# Tuning a nanobody against a ParB/Sulfiredoxin domain

The target is a ParB/Sulfiredoxin domain-containing protein from Desulfatirhabdium butyrativorans: MSVFDYFIPTERSRILPLSRIQPREAVDPVRLERALEKMALAKSGILPKRRPIQVSCNPSGNYRVIDGNTTYYALVQLGEDAGVVEVVGE

The starting binder is a 120-residue nanobody: QVQLQESGGGLVQPGGSLRLSCTASESMYNLVLVGWYRQISGKERELVARITRSGGFIDYSDSVKGRFTITRDNTKNTVYLQMNSLKRGDTAVYYCNAPDTSGILPEKIWGQGTQVTVSS

The two are predicted to dock like this:
């Protein structure tokens, strides 16, 4: 329910729990702050909703962020349990 | 590791005011979105208000809009919650919370809470 507040899903997108997704790197606090502001504007309809986070499946069956690392951290900050992703190389 | 400590709770009459403080043990630079939450007895913990580092994003629950104001003073490593026009329904334990993003895996940081009681 709340996952669609921030994202527009694509034909290839899936909903994954954030616990199954591993961030690629630590986040720059300035970039994170900007992402939070943009996501709030997207939720309110002022900006377009965000594209799905790009992830790859690792051998353990979990996922690693390829693109959208700051969006991942923003979801964590907002207390979300899941994100909309596209799995690269499927 | 950053620790958060709440203060300012107490007993107040309906219509009264209180100001809560949430002080971090060190710099809040990596605490980008700091929030106040409350747990009303018998209910789940709920968002009250949250604020970004610059104050460029502020979010209030509908139940407190217009009555509560969140502010942030990064030089004092403190986030404040000014609570005006208090109602009996605001009686709760108030917690400060922020995910710490200084590492790759963010940690959620909670204070121990401060009791606010609105009673005549």
């Amino acid at each position: 329910m709340s996952v669609f507040d921030y994202f527009i899903p694509t034909e290839r997108s899936r909903i994954l729990p954030l616990s199954r997704i591993q961030p690629r790197e630590a986040v720059d606090p300035v970039r994170l702050e900007r992402a939070l502001e943009k996501m709030a504007l997207a939720k309110s309809g002022i900006l377009p909703k965000r594209r799905p986070i790009q992830v790859s499946c690792n051998p353990s069956g979990n996922y690693r962020v390829i693109d959208g690392n700051t969006t991942y951290y923003a979801l964590v900050q907002l207390g979300e349990d899941a994100g909309v992703v596209e799995v690269v190389g499927e | 590791q950053v620790q958060l400590q709440e203060s300012g709770g107490g007993l107040v009459q309906p219509g009264g005011s209180l100001r809560l403080s949430c002080t971090a043990s060190e710099s809040m630079y990596n605490l980008v979105l700091v929030g106040w939450y409350r747990q009303i007895s018998g209910k789940e913990r709920e968002l009250v208000a949250r604020i970004t580092r610059s104050g460029g994003f502020i979010d209030y629950s509908d139940s407190v809009k217009g009555r509560f104001t969140i502010t942030r003073d990064n030089t004092k490593n403190t986030v404040y919650l000014q609570m005006n026009s208090l109602k009996r329904g605001d009686t709760a334990v108030y917690y400060c919370n922020a995910p710490d993003t200084s590492g790759i895996l963010p940690e959620k940081i909670w204070g121990q809470g401060t009791q606010v009681t609105v009673s005549s």

The site is mostly helical, including target P29, L32, E33, L36, A40, Y73 and V76 to L78, with a loop contributing P23 and E25 to V27. Numbering runs sequentially along each chain, with no antibody scheme, and mutations are always in the binder. Every structure and effect here comes from computer prediction, not measurement. Each variant is built on the best design so far, the working design.

## R53H/S54Y

In CDR2, R53 forms a salt bridge with target E33, and S54 hydrogen-bonds to it through backbone and side chain. Is R53H/S54Y a predicted downgrade?

No, it is essentially a lateral move, and the starting design stays. H53 hydrogen-bonds to E33, while Y54 keeps the backbone bond. The salt bridge appears replaceable.

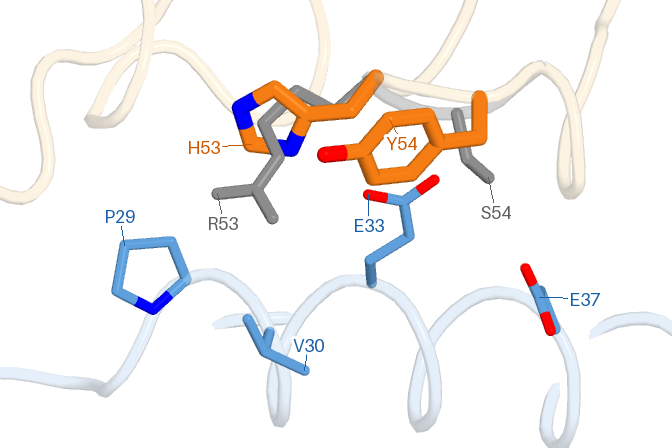
R53H/S54Y near target E33 and E37, with old side chains gray, new ones orange and target residues blue. These views use one predicted model apiece and draw its polar contacts as dashes; the text follows the consensus of the predictions, so the two can differ.

## V32T/G55N

V32 in CDR1 nestles against target P29, L32 and E33, while G55 in CDR2 grazes E33. What does V32T/G55N do to the predicted interaction?

It loosens it sharply, leaving no reliable placement for the binder. Threonine may bring an unwelcome hydroxyl into a largely nonpolar contact, though G55N could also be responsible.

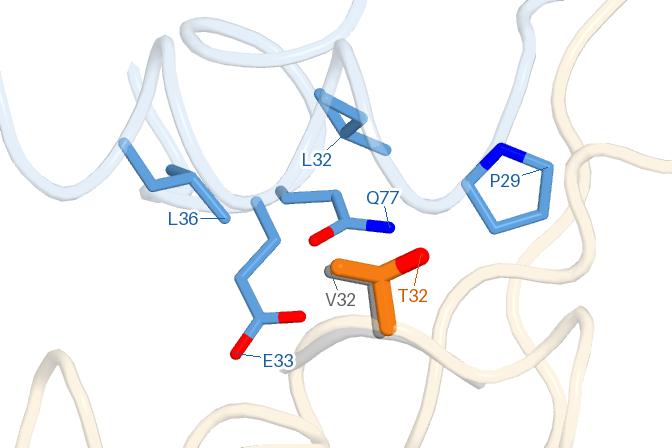
V32T beside target P29, L32 and E33.

## L33F/S54Q

Binder L33 in CDR1 lies against target L36 and Q77, its backbone bonded to Q77, and S54 bonds to target E33. How does L33F/S54Q bind?

Predicted binding is impaired, and the arrangement of the complex becomes uncertain. Position 54 has already accepted tyrosine, so suspicion falls on the bulkier ring at 33.

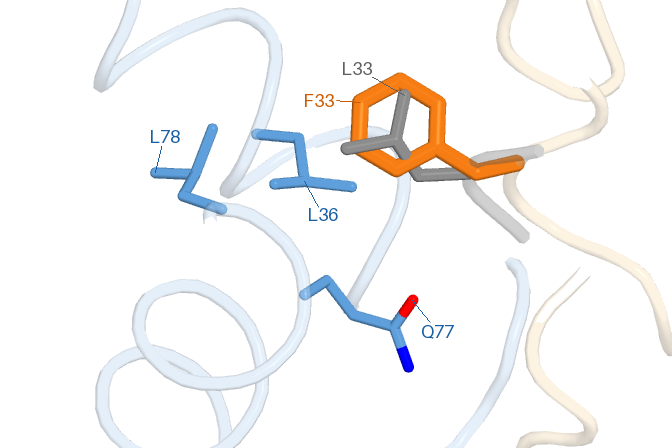
L33F beside target L36, Q77 and L78.

## R53Y/G56T

R53 holds the salt bridge to target E33, and G56, also in CDR2, only brushes E33 and E37. Should R53Y/G56T be considered a downgrade?

No, it is a predicted upgrade and becomes the working design. Y53 hardly reaches E33, but T56 bonds to it through both backbone and hydroxyl. Binder G55 adds a backbone bond to E33, and T52 meets target L36. Surrounding the glutamate with hydrogen-bond donors plausibly outweighs the lost charge pair.

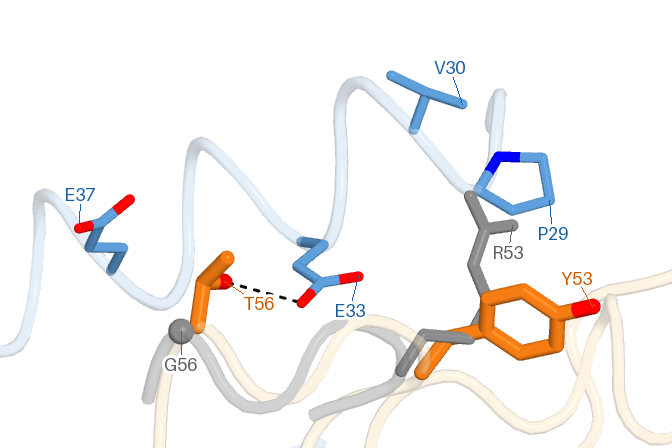
R53Y/G56T near target E33 and E37.

## T101I/L105P

In CDR3, T101 rests on target V27, and L105 on target P23. What does T101I/L105P do to the interaction?

It is predicted to tighten it, and both mutations are carried forward. I101 spans target V27, P29, L32 and Y73. P105 largely lets go of P23, and binder I104 loses its backbone bond to Y73. Isoleucine filling a hydrophobic patch is the likeliest gain, although it is not tested alone.

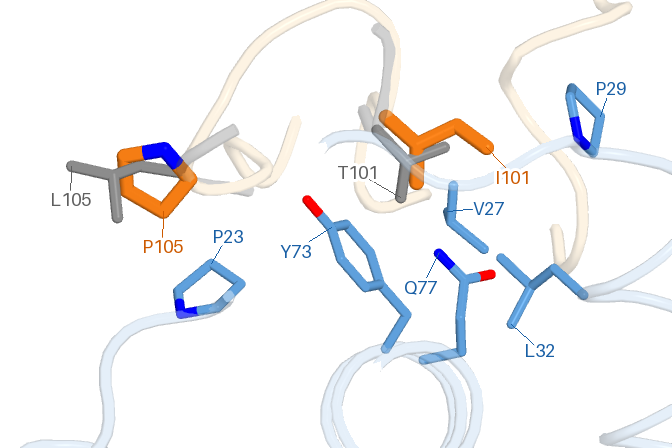
T101I/L105P with target P23, V27, P29, L32 and Y73.

## S54G/P99L

S54 hydrogen-bonds to target E33, and P99 in CDR3 leans on target Q77. What is the binding outcome of S54G/P99L?

Predicted binding is severely impaired. G54 retains the backbone bond, and L99 touches both V76 and Q77, so the contacts do little to explain the drop. Glycine may make CDR2 too flexible, or leucine may fit awkwardly.

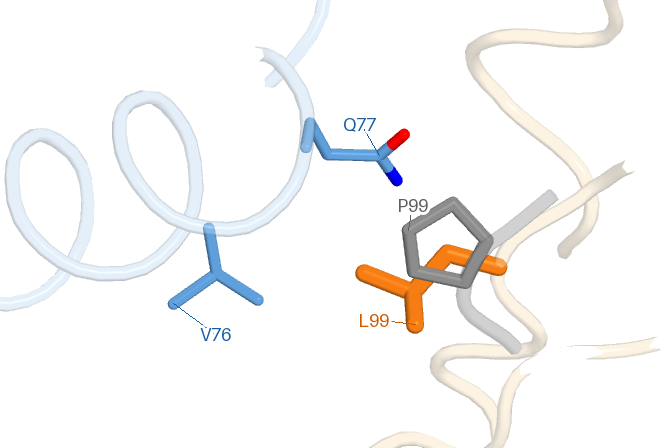
P99L beside target V76 and Q77.

## Y29F/S54K/P99V

Y29 in CDR1 sits on target P29, S54 bonds to target E33, and P99 touches target Q77. Is Y29F/S54K/P99V a step down?

No, it is a predicted step up, and all three mutations join the working design. F29 keeps the proline contact, and K54 lies along E33 with its backbone bond intact. V99 touches V76 and Q77 and bonds to Q77 through its backbone. A compact valine may suit this spot, and lysine the nearby acid, but the credit cannot be divided.

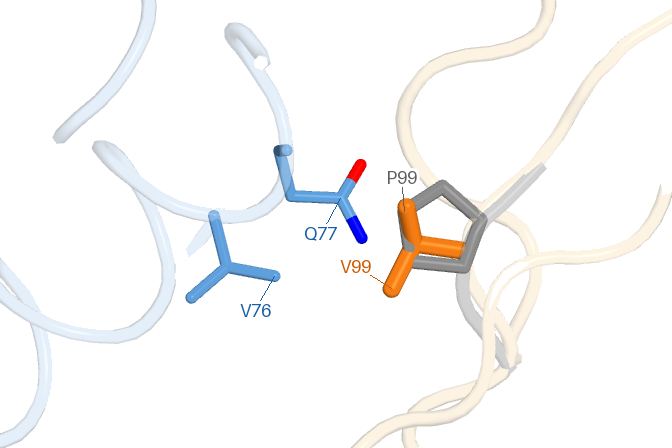
P99V beside target V76 and Q77.

## L33S/I101D

Binder L33 contacts and bonds to target Q77, while I101 covers target V27, P29, L32 and Y73. How does L33S/I101D affect the interaction?

It is predicted to loosen it greatly, and no dependable bound structure emerges. Both mutations trade hydrophobic bulk for small polar groups, and burying an aspartate in the nonpolar patch is probably costly.

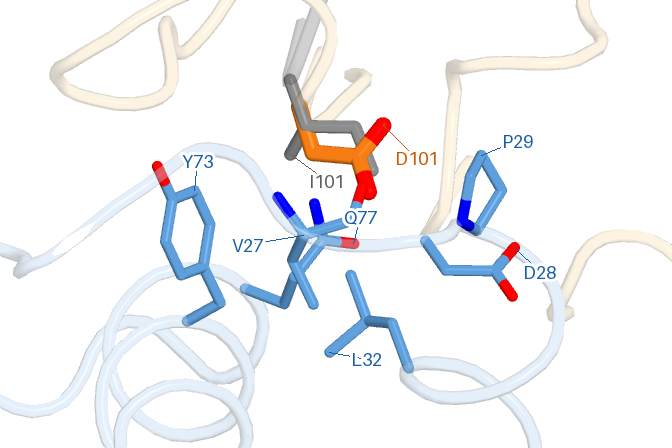
I101D laid onto the earlier design's pose, among target V27, P29, L32 and Y73.

## T52S/V99W

T52 in CDR2 bonds to target E33 and touches L36, and V99 sits against target V76 and Q77. What happens to binding with T52S/V99W?

It is predicted to be impaired. S52 keeps the hydrogen bond but loses the close packing against E33 and L36. W99 adds a bond to the V76 backbone, and other contacts appear at target L36 and L78. More contacts need not mean a better fit: the missing methyl or the large ring may cost more than they return.

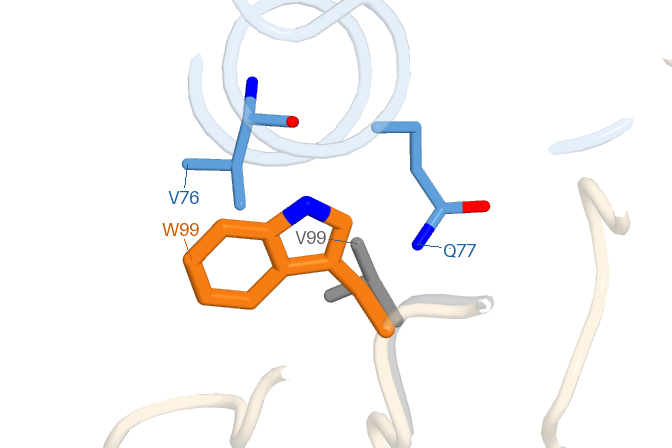
V99W beside target V76 and Q77.

## G55R/V99E

The G55 backbone bonds to target E33, and V99 meets target V76 and Q77. Does G55R/V99E count as a downgrade?

Yes, the prediction is a large one. Both positions keep their contacts, leaving the cause unclear. A charge beside V76 may be unfavorable, or the CDR2 turn may need glycine's backbone freedom.

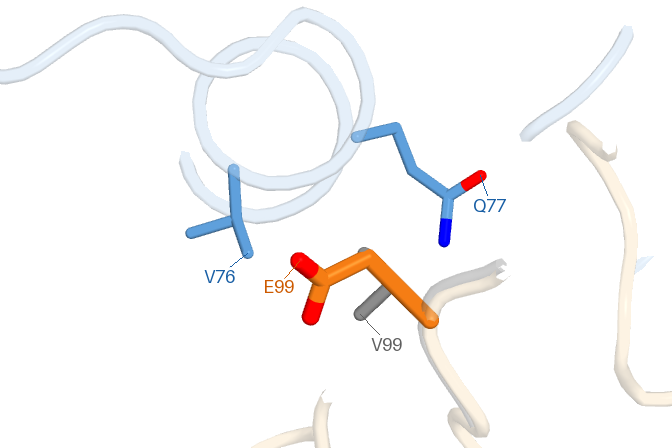
V99E beside target V76 and Q77.

## N30K/G103D

N30 in CDR1 skims target P29, and G103 in CDR3 skims target Y73. What does N30K/G103D do to the interaction?

Nothing notable: the predicted interaction holds, and the working design is unchanged. K30 settles against P29, while D103 makes no lasting contact. Binder I104 and P106 pick up target P23 and Y72, respectively. The mutated positions seem peripheral enough to tolerate these charges.

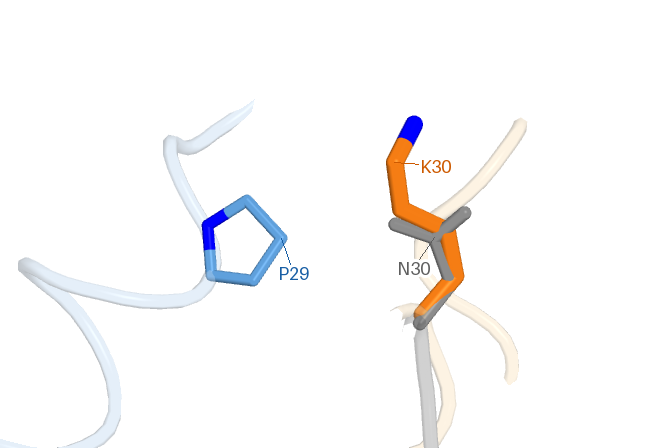
N30K beside target P29.

## L33W/R50H

Binder L33 rests against target Q77, and R50 in CDR2 hydrogen-bonds to the backbone of target L78. How does L33W/R50H fare in binding?

Predicted binding is badly impaired, with no trustworthy docking. Tryptophan may crowd the helix end, and histidine is probably too short to replace arginine's bond.

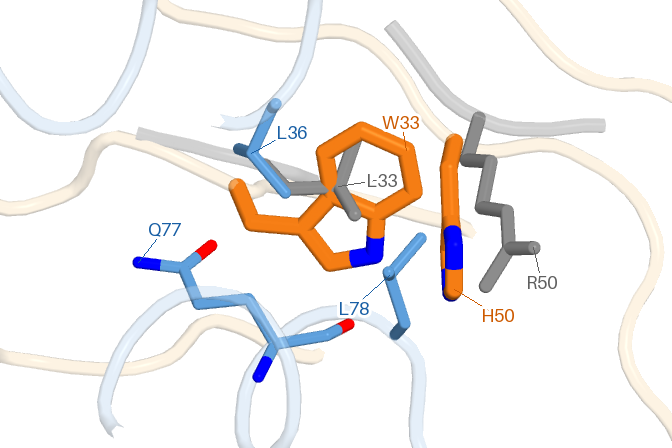
L33W/R50H near target L36, Q77 and L78.

## R50A/G55R

R50 reaches the target L78 backbone, and G55 bonds to target E33. Is R50A/G55R a downgrade?

Yes, it is predicted to be. A50 loses steady contact with the target, and binder T52 slips off L36, though R55 keeps the backbone bond. The lost L78 bond is a plausible cause, but G55R has now appeared in two poorer variants and may contribute.

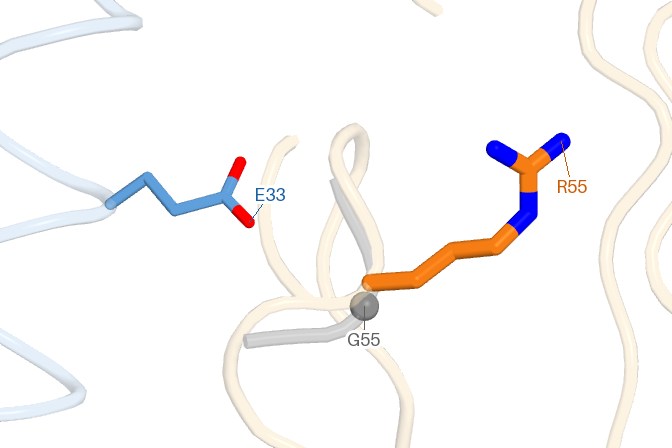
G55R beside target E33.

## V32K/V99I/P106A

V32 touches target P29, L32 and E33, V99 touches target V76 and Q77, and P106 in CDR3 lies on target Y73 and V76. What does V32K/V99I/P106A do to the interaction?

It is predicted to loosen it drastically, and the binder finds no convincing position. As with threonine, a polar group at 32 may spoil a snug contact, although either CDR3 mutation could share the blame.

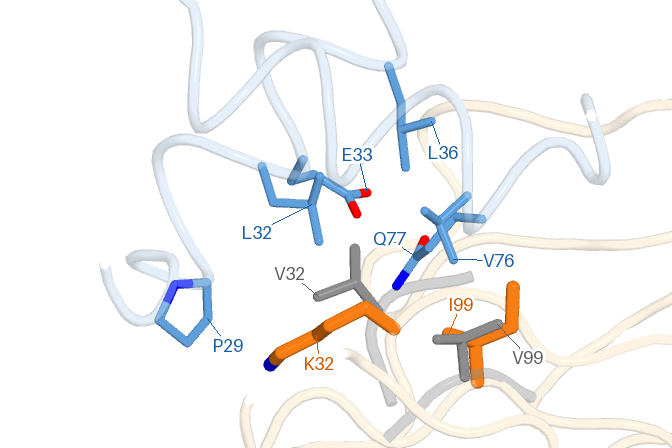
V32K and V99I with target P29, L32, E33, V76 and Q77.

## L33Y/G103R

Binder L33 touches and bonds to target Q77, while G103 is only just in reach of target Y73. What is the binding outcome of L33Y/G103R?

Predicted binding is strongly impaired. Y33 keeps the Q77 contacts and reaches L36, and R103 remains marginal. Despite some contacts gained elsewhere, binder T52 loses target L36, and G55 loses its bond to target E33. The larger ring may nudge CDR2 out of place.

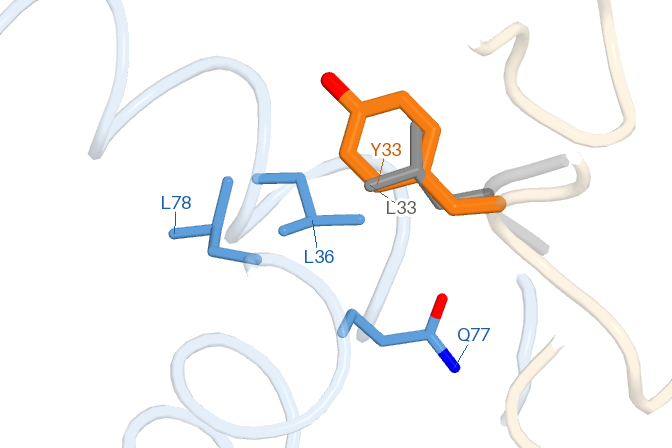
L33Y beside target L36, Q77 and L78.

## R50T/T56S

R50 bonds to the target L78 backbone, and T56 bonds to target E33. Should R50T/T56S be considered a downgrade?

Yes, the prediction is worse. S56 preserves the bonds to E33, but T50 no longer holds the target. That points to arginine's reach as the likelier loss.

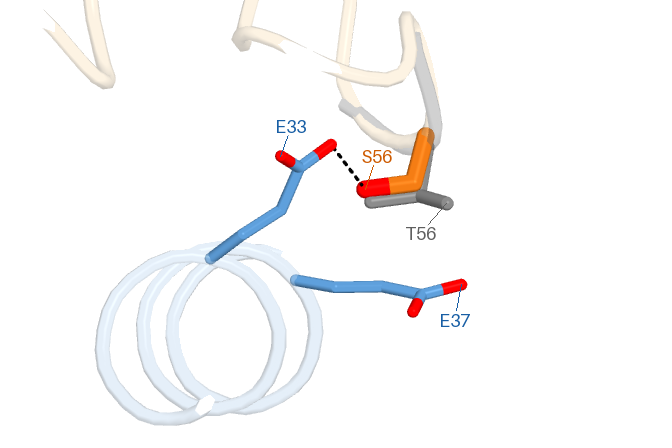
T56S near target E33 and E37.

## What this target wants

The best design carries Y29F/R53Y/S54K/G56T/P99V/T101I/L105P. It is predicted to bind far better than the start, with a confidently modelled interface.

Its sequence is: QVQLQESGGGLVQPGGSLRLSCTASESMFNLVLVGWYRQISGKERELVARITYKGTFIDYSDSVKGRFTITRDNTKNTVYLQMNSLKRGDTAVYYCNAVDISGIPPEKIWGQGTQVTVSS

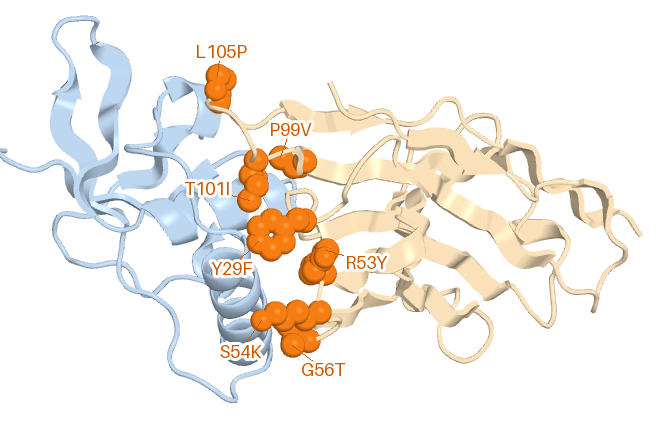
The final complex, with the target pale blue, the binder pale orange and side chains that differ from the start as orange spheres.

The predictions favor a CDR2 that wraps target E33 in hydrogen bonds, from the backbone of binder residues 53 to 56 and the hydroxyls of T52 and T56. A salt bridge from position 53 appears unnecessary. They also favor the long R50 side chain reaching the target L78 backbone, and glycine at 55.

Elsewhere they favor nonpolar side chains of the right size: binder V32 and I101 on the patch around target P29 and L32, binder L33 and V99 at target Q77, and P106 against target Y73 and V76. F29 and F57 add aromatic contacts with target P29 and A40, respectively.

They argue against polar residues at binder position 32, a charge at 101, aromatic rings or serine at 33, larger or charged residues at 99, and shorter ones at 50. Because the mutations come in groups, these preferences are inferences, firmest at 33 and 50, where several different replacements all accompany poorer predicted binding.